# Sequence variation at the interface of a YopX minibinder

The target is the bacterial YopX protein, with sequence: MDQKGKNFWEMGQKYFIRTVTHHVTGRLVGIDTHELVLEDAAWIADDGRFADALKNGTFKEVEPFPDGMVVVGRGSIIDGCYWNHELPREQK

The starting minibinder has the sequence: GERARLQRKLRRIQRNLAIHKLLFRAALPGIGGEHRDLFVQNYRWLVRLAERRIARAQRAVARAQ

The predicted pose of the binder on its target:
């Protein structure tokens, strides 16, 4: 959505992002053409039910990133949505 | 059965790691210089995580009937 004033990726917003190989949750703190940068970020296993995650904020397996920061290559993103729950902060 | 299900999970984890290595190599040149070190650190950590998950899955397959 370029110059028309509509942009899904908003600084400071929480997201649940699915990629080709894994999922992440986090707060958006950086964005450019090739990458997103998230803080308070965690790796999420791709073996849970997507609907349960969105409804309840629950995951089967969670691993917080070291220092809470992750860089996500935009080319690997399948989809993303707003995350309306607390960000997972503890290993599970 | 149970062993077959666990074997499919193992193969999925192994395949995803292989794909992730390819995607990392493809993406790295485009990652901004200020974020490059973090991107590499993230990748190394994710590879180690995948290796631990593979080892765990292999043990589960070995125990299954």
């Amino acid at each position: 959505m370029d110059q028309k004033g509509k942009n899904f990726w908003e600084m400071g917003q929480k997201y649940f992002i699915r990629t080709v190989t894994h999922h992440v949750t986090g707060r958006l703190v950086g964005i450019d053409t090739h990458e997103l940068v998230l803080e308070d970020a965690a790796w999420i296993a791709d073996d849970g039910r997507f609907a349960d995650a969105l409804k309840n904020g629950t995951f089967k397996e969670v691993e917080p990133f070291p220092d809470g920061m992750v860089v996500v290559g935009r080319g690997s993103i399948i989809d993303g949505c707003y995350w309306n729950h607390e960000l997972p902060r503890e290993q599970k | 059965g149970e062993r077959a299900r666990l074997q499919r999970k193992l193969r999925r984890i192994q395949r995803n790691l292989a794909i992730h290595k390819l995607l990392f190599r493809a993406a790295l040149p485009g990652i901004g210089g200020e974020h490059r070190d973090l991107f590499v650190q993230n990748y190394r950590w994710l590879v180690r995580l995948a290796e631990r998950r593979i080892a765990r899955a292999q043990r589960a397959v070995a125990r299954a009937q």

All structures and changes in binding described here are computational predictions rather than experimental observations.

## The connecting loop and the second helix

The first step mutates binder glycine 30 to glutamate and isoleucine 31 to tyrosine. Gly30, ending the first helix, grazes target His34 and Glu35, while Ile31, in the loop, rests against that glutamate. The pair likely disfavors complex formation strongly. Tyr31 hydrogen-bonds to target Glu35, but Glu30 finds no steady partner and binder Gly32 loses its backbone hydrogen bond to Glu35. The loop may be displaced, though neither mutation can be blamed alone.

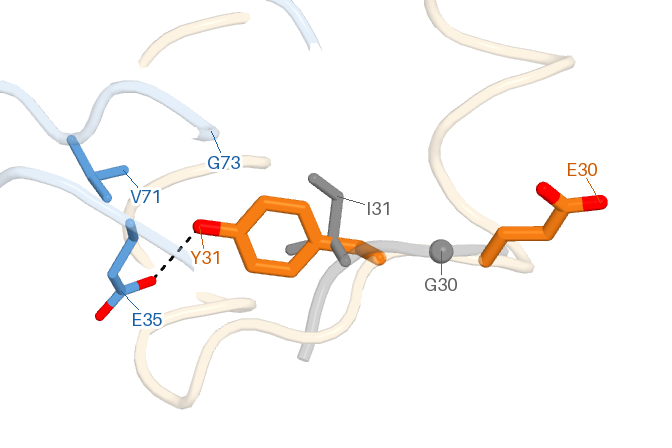
Glycine 30 to glutamate and isoleucine 31 to tyrosine near target Glu35, Val71 and Gly73, with the old binder overlaid on the new pose (old side chains gray, new orange, target residues blue). Each close-up shows one of several predicted models, with close polar atoms joined by dashes; the text counts only contacts that most of the models share.

Consider next asparagine 42 to isoleucine with tryptophan 45 to glutamine, both in the binder's second helix. Asn42 hydrogen-bonds to the target backbone at Met69 and Val71, and Trp45 lies against target Trp43 and Glu63 through Pro66. Relative to the incumbent, the best design so far, predicted affinity is greatly lowered. No reliable bound arrangement emerges. Isoleucine cannot make the amide's hydrogen bonds and glutamine lacks the broad indole surface, so either loss could be responsible.

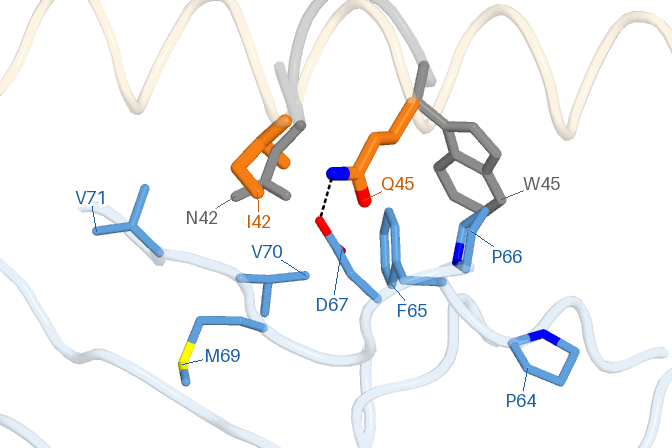
Asparagine 42 to isoleucine and tryptophan 45 to glutamine, with target Phe65, Pro66, Met69 and Val71.

Binder arginine 53, which leans on target Trp43 and forms a salt bridge with Glu61, is then mutated to glutamine. The variant is likely a much poorer binder than the incumbent. It cannot be placed on the target with confidence, plausibly because the shorter, neutral side chain gives up both reach and charge pairing.

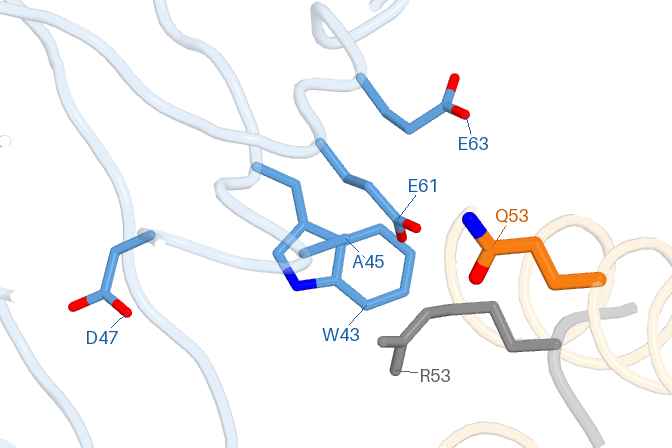
Arginine 53 to glutamine, with target Trp43, Asp47 and Glu61.

Isoleucine 31 to valine shortens the binder loop residue that rests on target Glu35. This likely leaves complex formation essentially unaffected. Val31 only brushes the glutamate, suggesting that close packing here contributes little. The starting design remains the incumbent.

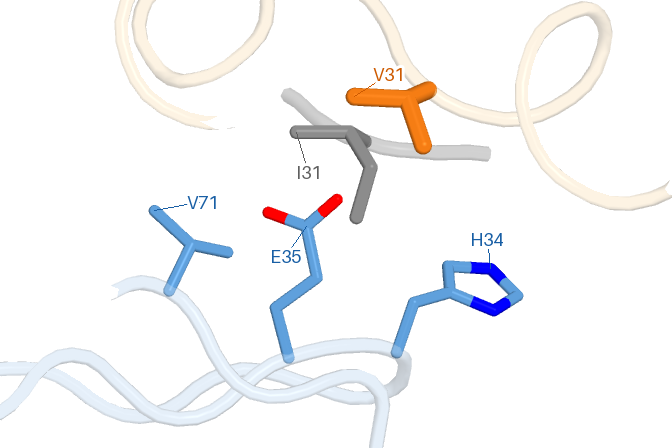
Isoleucine 31 to valine, with target His34, Glu35 and Val71.

## The surface around target Trp43

Consider binder leucine 46 to methionine, at a position lying against target Trp43 and Phe65. Modelled affinity falls far below the incumbent's. Met46 keeps both partners and reaches target His22, while binder Arg53 loses its packing against Trp43. The longer, more flexible chain may disturb its neighbors, although the contacts alone hardly explain so large a penalty.

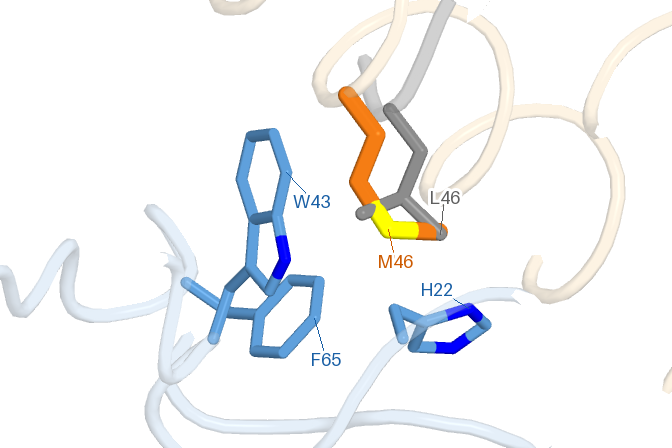
Leucine 46 to methionine, with target His22, Trp43 and Phe65.

The next step combines asparagine 16 to aspartate with tryptophan 45 to phenylalanine. Binder Asn16, in the first helix, lightly touches target Val20, Thr21 and Asp46, while Trp45 spans target Trp43 and Glu63 through Pro66. The result is likely a far weaker binder than the incumbent. Phe45 retains target Pro64 through Pro66 but loses Trp43 and Glu63, and Asp16 merely skims target Thr21. Both the smaller ring and a negative charge near target Asp46 could contribute.

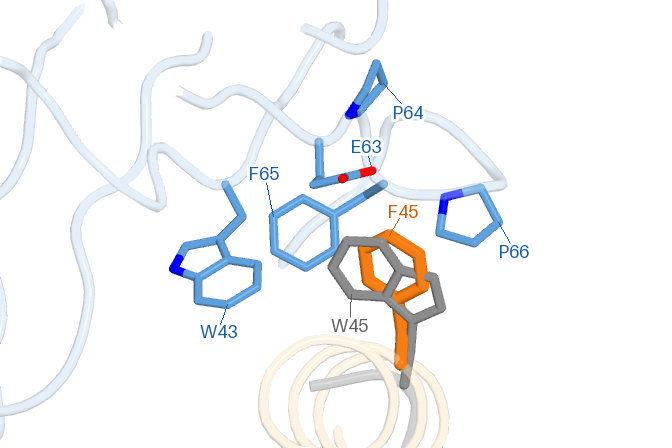
Tryptophan 45 to phenylalanine, with target Trp43 and Glu63 through Pro66.

Arginine 53 to phenylalanine puts an aromatic ring where the binder meets target Trp43 and Glu61. It likely disfavors complex formation severely, and no dependable binding geometry results. Since neither glutamine nor phenylalanine substitutes for arginine, this position appears to need a long, positively charged side chain.

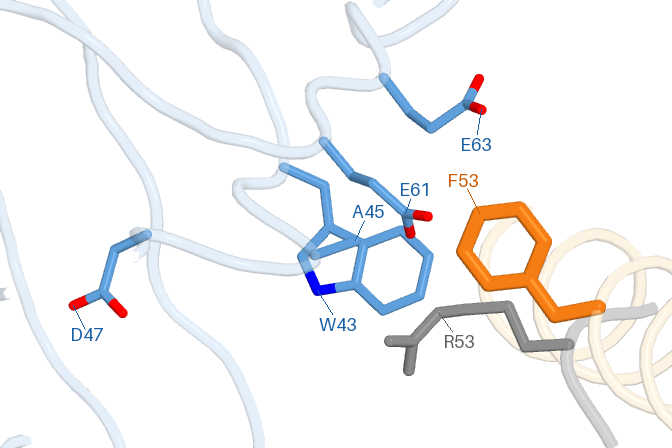
Arginine 53 to phenylalanine, with target Trp43, Asp47 and Glu61.

Now take binder alanine 50 to phenylalanine, at a second-helix position with no steady target contact. Predicted affinity is raised, and the variant becomes the incumbent. Phe50 makes only glancing contact with target Thr21, His22 and Trp43. Elsewhere, binder Arg12 gains a salt bridge to target Asp46, and binder Asn16 a hydrogen bond to the backbone of target Thr21. The ring may act indirectly, filling space in a way that settles the first helix against the target.

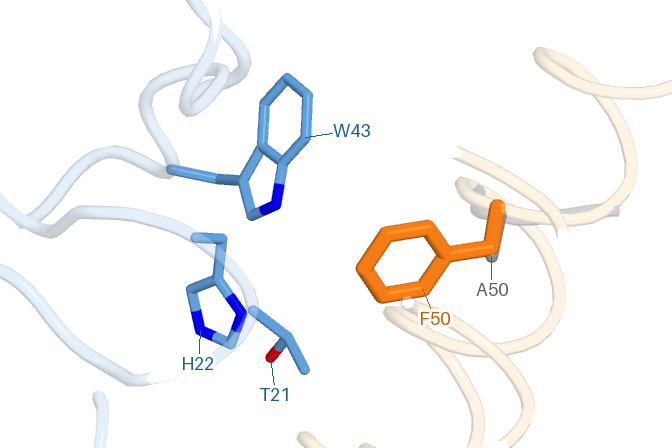
Alanine 50 to phenylalanine, with target Thr21, His22 and Trp43.

On this background, isoleucine 31 to asparagine is paired with tryptophan 45 to leucine. Binder Ile31 now touches target Glu35 and Val71, and Trp45 still covers target Trp43 and Glu63 through Pro66. This is likely a much poorer binder than the incumbent. Leu45 reaches only target Phe65 and Pro66. Asn31 hydrogen-bonds to target Glu35, but binder Gly32 loses its bond there, and binder Arg12 and Asn16 let go of target Asp46. Reduced coverage at position 45 is a plausible cause, inseparable here from the loop mutation.

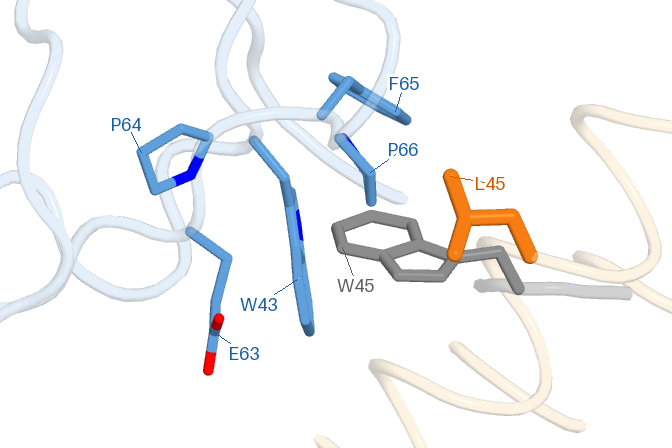
Tryptophan 45 to leucine, with target Trp43 and Glu63 through Pro66.

## Target Glu35, Val71 and the surrounding surface

Binder histidine 35, early in the second helix, hydrogen-bonds to target Glu35 and lies against it and Val37. Its mutation to methionine likely disfavors complex formation. Met35 contacts target Glu35, Val37 and Val71, but the side-chain hydrogen bond disappears, as does the backbone bond from binder Gly32. Lost polar contacts or the loss of a rigid ring could account for the decline.

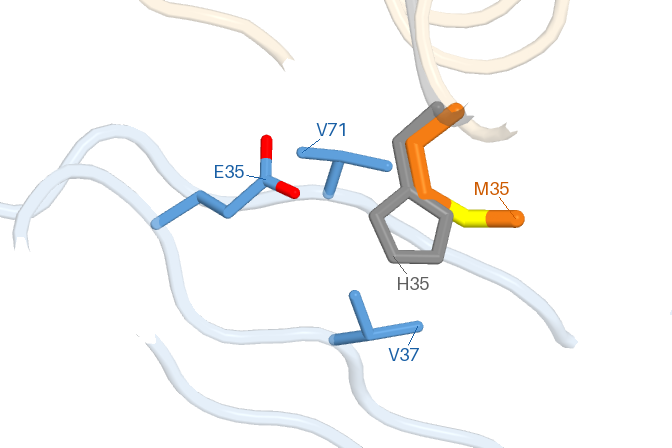
Histidine 35 to methionine, with target Glu35, Val37 and Val71.

Consider instead histidine 35 to tyrosine, replacing the same partner of target Glu35 and Val37. Computed affinity is neither appreciably raised nor lowered, and histidine stays. Tyr35 sits against target Val37 and Val71 and forfeits the same hydrogen bonds as methionine. The comparison suggests that a flat ring matters more here than those bonds do.

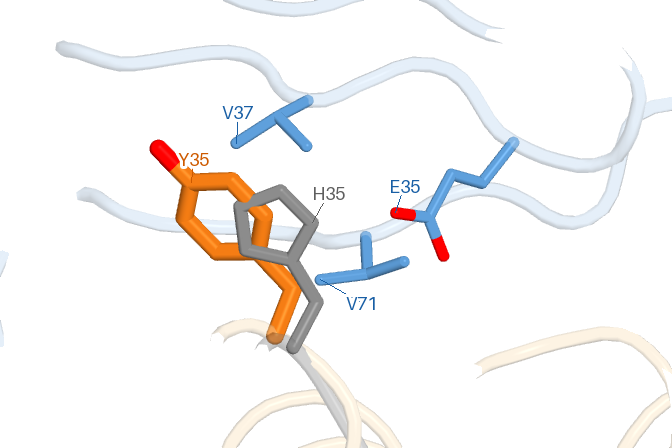
Histidine 35 to tyrosine, with target Glu35, Val37 and Val71.

Alanine 27 to glutamine alters a residue late in the binder's first helix that has no stable target contact. The variant is likely a better binder than the incumbent and replaces it. Gln27 lies against target Gly73, although binder His35 ceases to pack against target Glu35. Glycine leaves the target backbone accessible, and the longer side chain probably exploits a surface that alanine cannot reach.

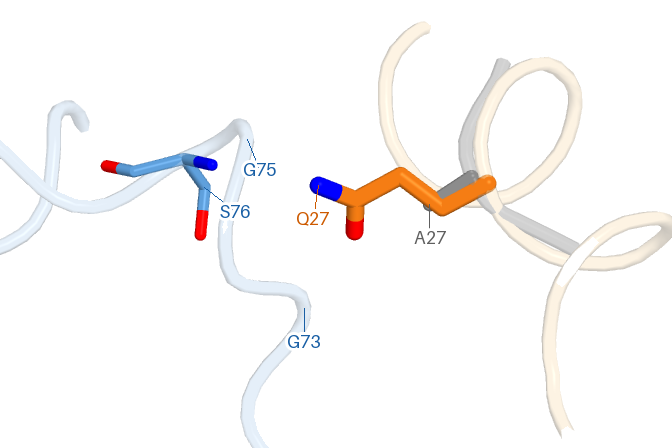
Alanine 27 to glutamine, with target Gly73, Gly75 and Ser76.

The following step joins glycine 32 to serine with leucine 46 to isoleucine. Binder Gly32 bonds through its backbone to target Glu35, and Leu46 contacts target Trp43 and Phe65. Together the mutations likely favor complex formation, and both are carried forward. Ser32 keeps the backbone bond and adds a side-chain hydrogen bond to the same glutamate, while Ile46 preserves leucine's partners. Binder His35 and Phe50 also settle against target Val71 and Trp43, respectively. A better anchored loop, a snugger branched side chain, or both may explain the gain.

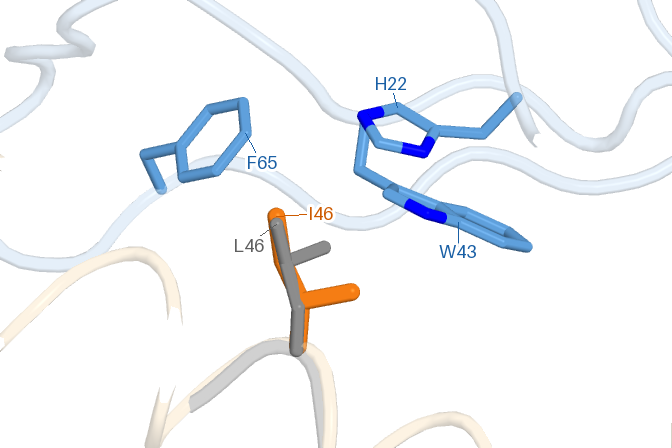
Leucine 46 to isoleucine, with target His22, Trp43 and Phe65.

Consider binder glycine 30 to serine, where the glycine makes faint contact with target His34 and Glu35. Expected affinity stays about level with the incumbent's, and glycine is retained. Ser30 rests on His34, in a target loop, a contact perhaps too peripheral to matter.

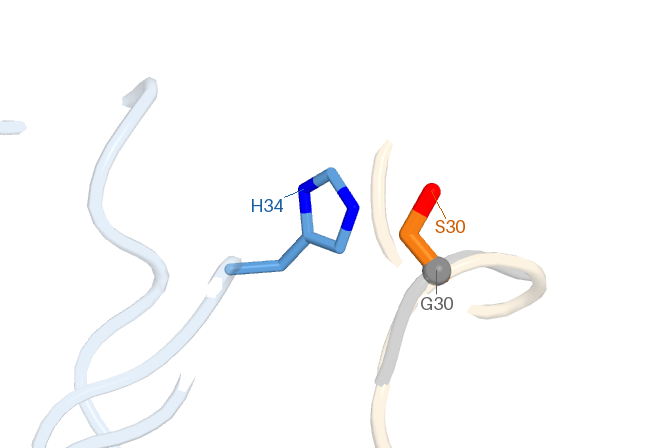
Glycine 30 to serine, with target His34.

Leucine 38 to arginine introduces a charge where the binder's second helix meets target Met69 and Val71. The variant is likely on par with the incumbent and is not adopted. Arg38 maintains both contacts and forms a salt bridge with target Asp67. Its aliphatic stem probably stands in for leucine, while the ion pair may only repay the cost of desolvating and ordering the side chain.

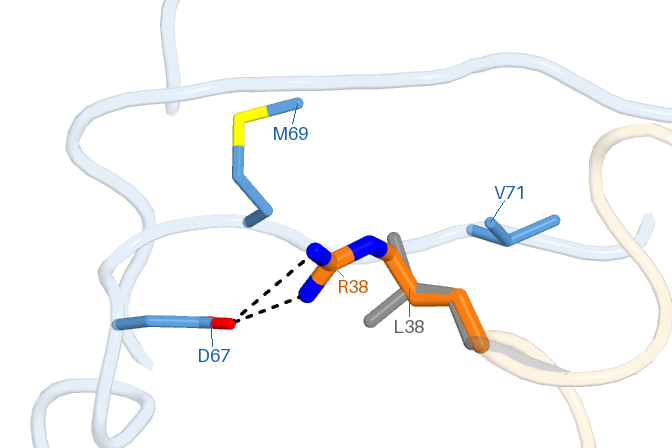
Leucine 38 to arginine, with target Asp67, Met69 and Val71.

In the binder's first helix, leucine 23 to isoleucine reshapes a side chain touching target Val20. It likely leaves complex formation much as before, so leucine remains. Ile23 keeps that contact and adds target Ser76, suggesting that either branched hydrophobic residue serves.

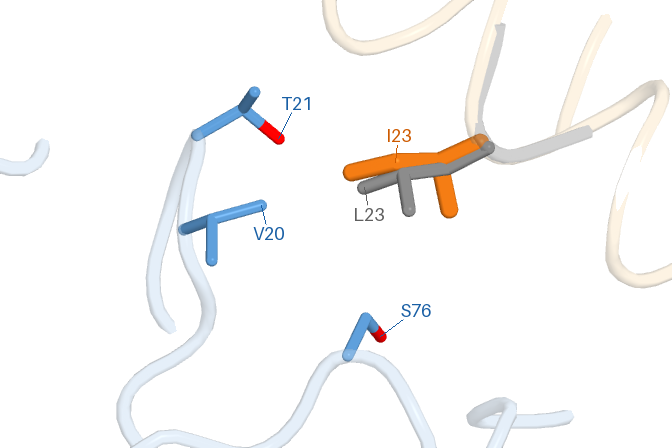
Leucine 23 to isoleucine, with target Val20, Thr21 and Ser76.

Consider histidine 35 to tyrosine again, now in an incumbent whose histidine hydrogen-bonds to target Glu35 and contacts Val37 and Val71. Predicted affinity is essentially unchanged, and the incumbent stands. Tyr35 loses the hydrogen bond but holds both valines, while binder Phe50 gains contact with target Thr21. Ring packing again appears sufficient.

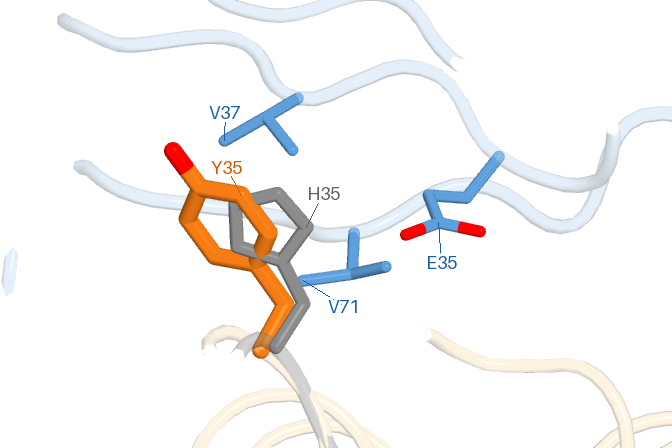
Histidine 35 to tyrosine, beside target Glu35, Val37 and Val71.

## The interface as a whole

The best design carries alanine 27 to glutamine, glycine 32 to serine, leucine 46 to isoleucine and alanine 50 to phenylalanine. It is predicted to bind far better than the starting design, with a confidently modelled interface.

Its sequence is: GERARLQRKLRRIQRNLAIHKLLFRAQLPGISGEHRDLFVQNYRWIVRLFERRIARAQRAVARAQ

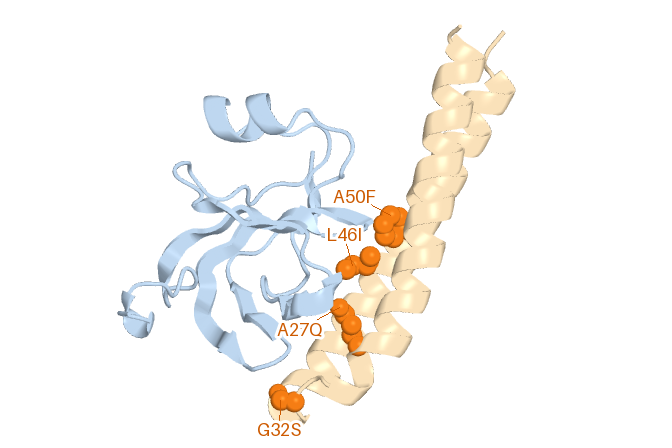
The final complex, with the target pale blue, the binder pale orange and side chains that differ from the start as orange spheres.

The predictions favor a second helix that covers target Trp43 and Glu63 through Pro66, using tryptophan at binder position 45, branched aliphatic residues at 46 and 49, and phenylalanine at 50. Binder Arg53 and Arg56 pair with target Glu61, while the amide of binder Asn42 bonds to the target backbone at Met69 and Val71. Support for Asn42 and Trp45 comes only from paired mutations, and for Leu49 and Arg56 only from modelled contacts.

Around this core, the predictions favor a ring at binder position 35 against target Val37 and Val71, glutamine at 27 reaching target Gly73, and serine at 32, tested only alongside Ile46, bonding to target Glu35. Binder Arg12 and Asn16 supply polar partners for target Asp46, and binder positions 23, 30, 31 and 38 allow some variation. The predictions argue against neutral replacements for Arg53, methionine at 35 or 46 and, less certainly, smaller residues at 45 or polar ones at 31. An added contact is not enough to raise predicted affinity, and seems to help only when the existing core is preserved.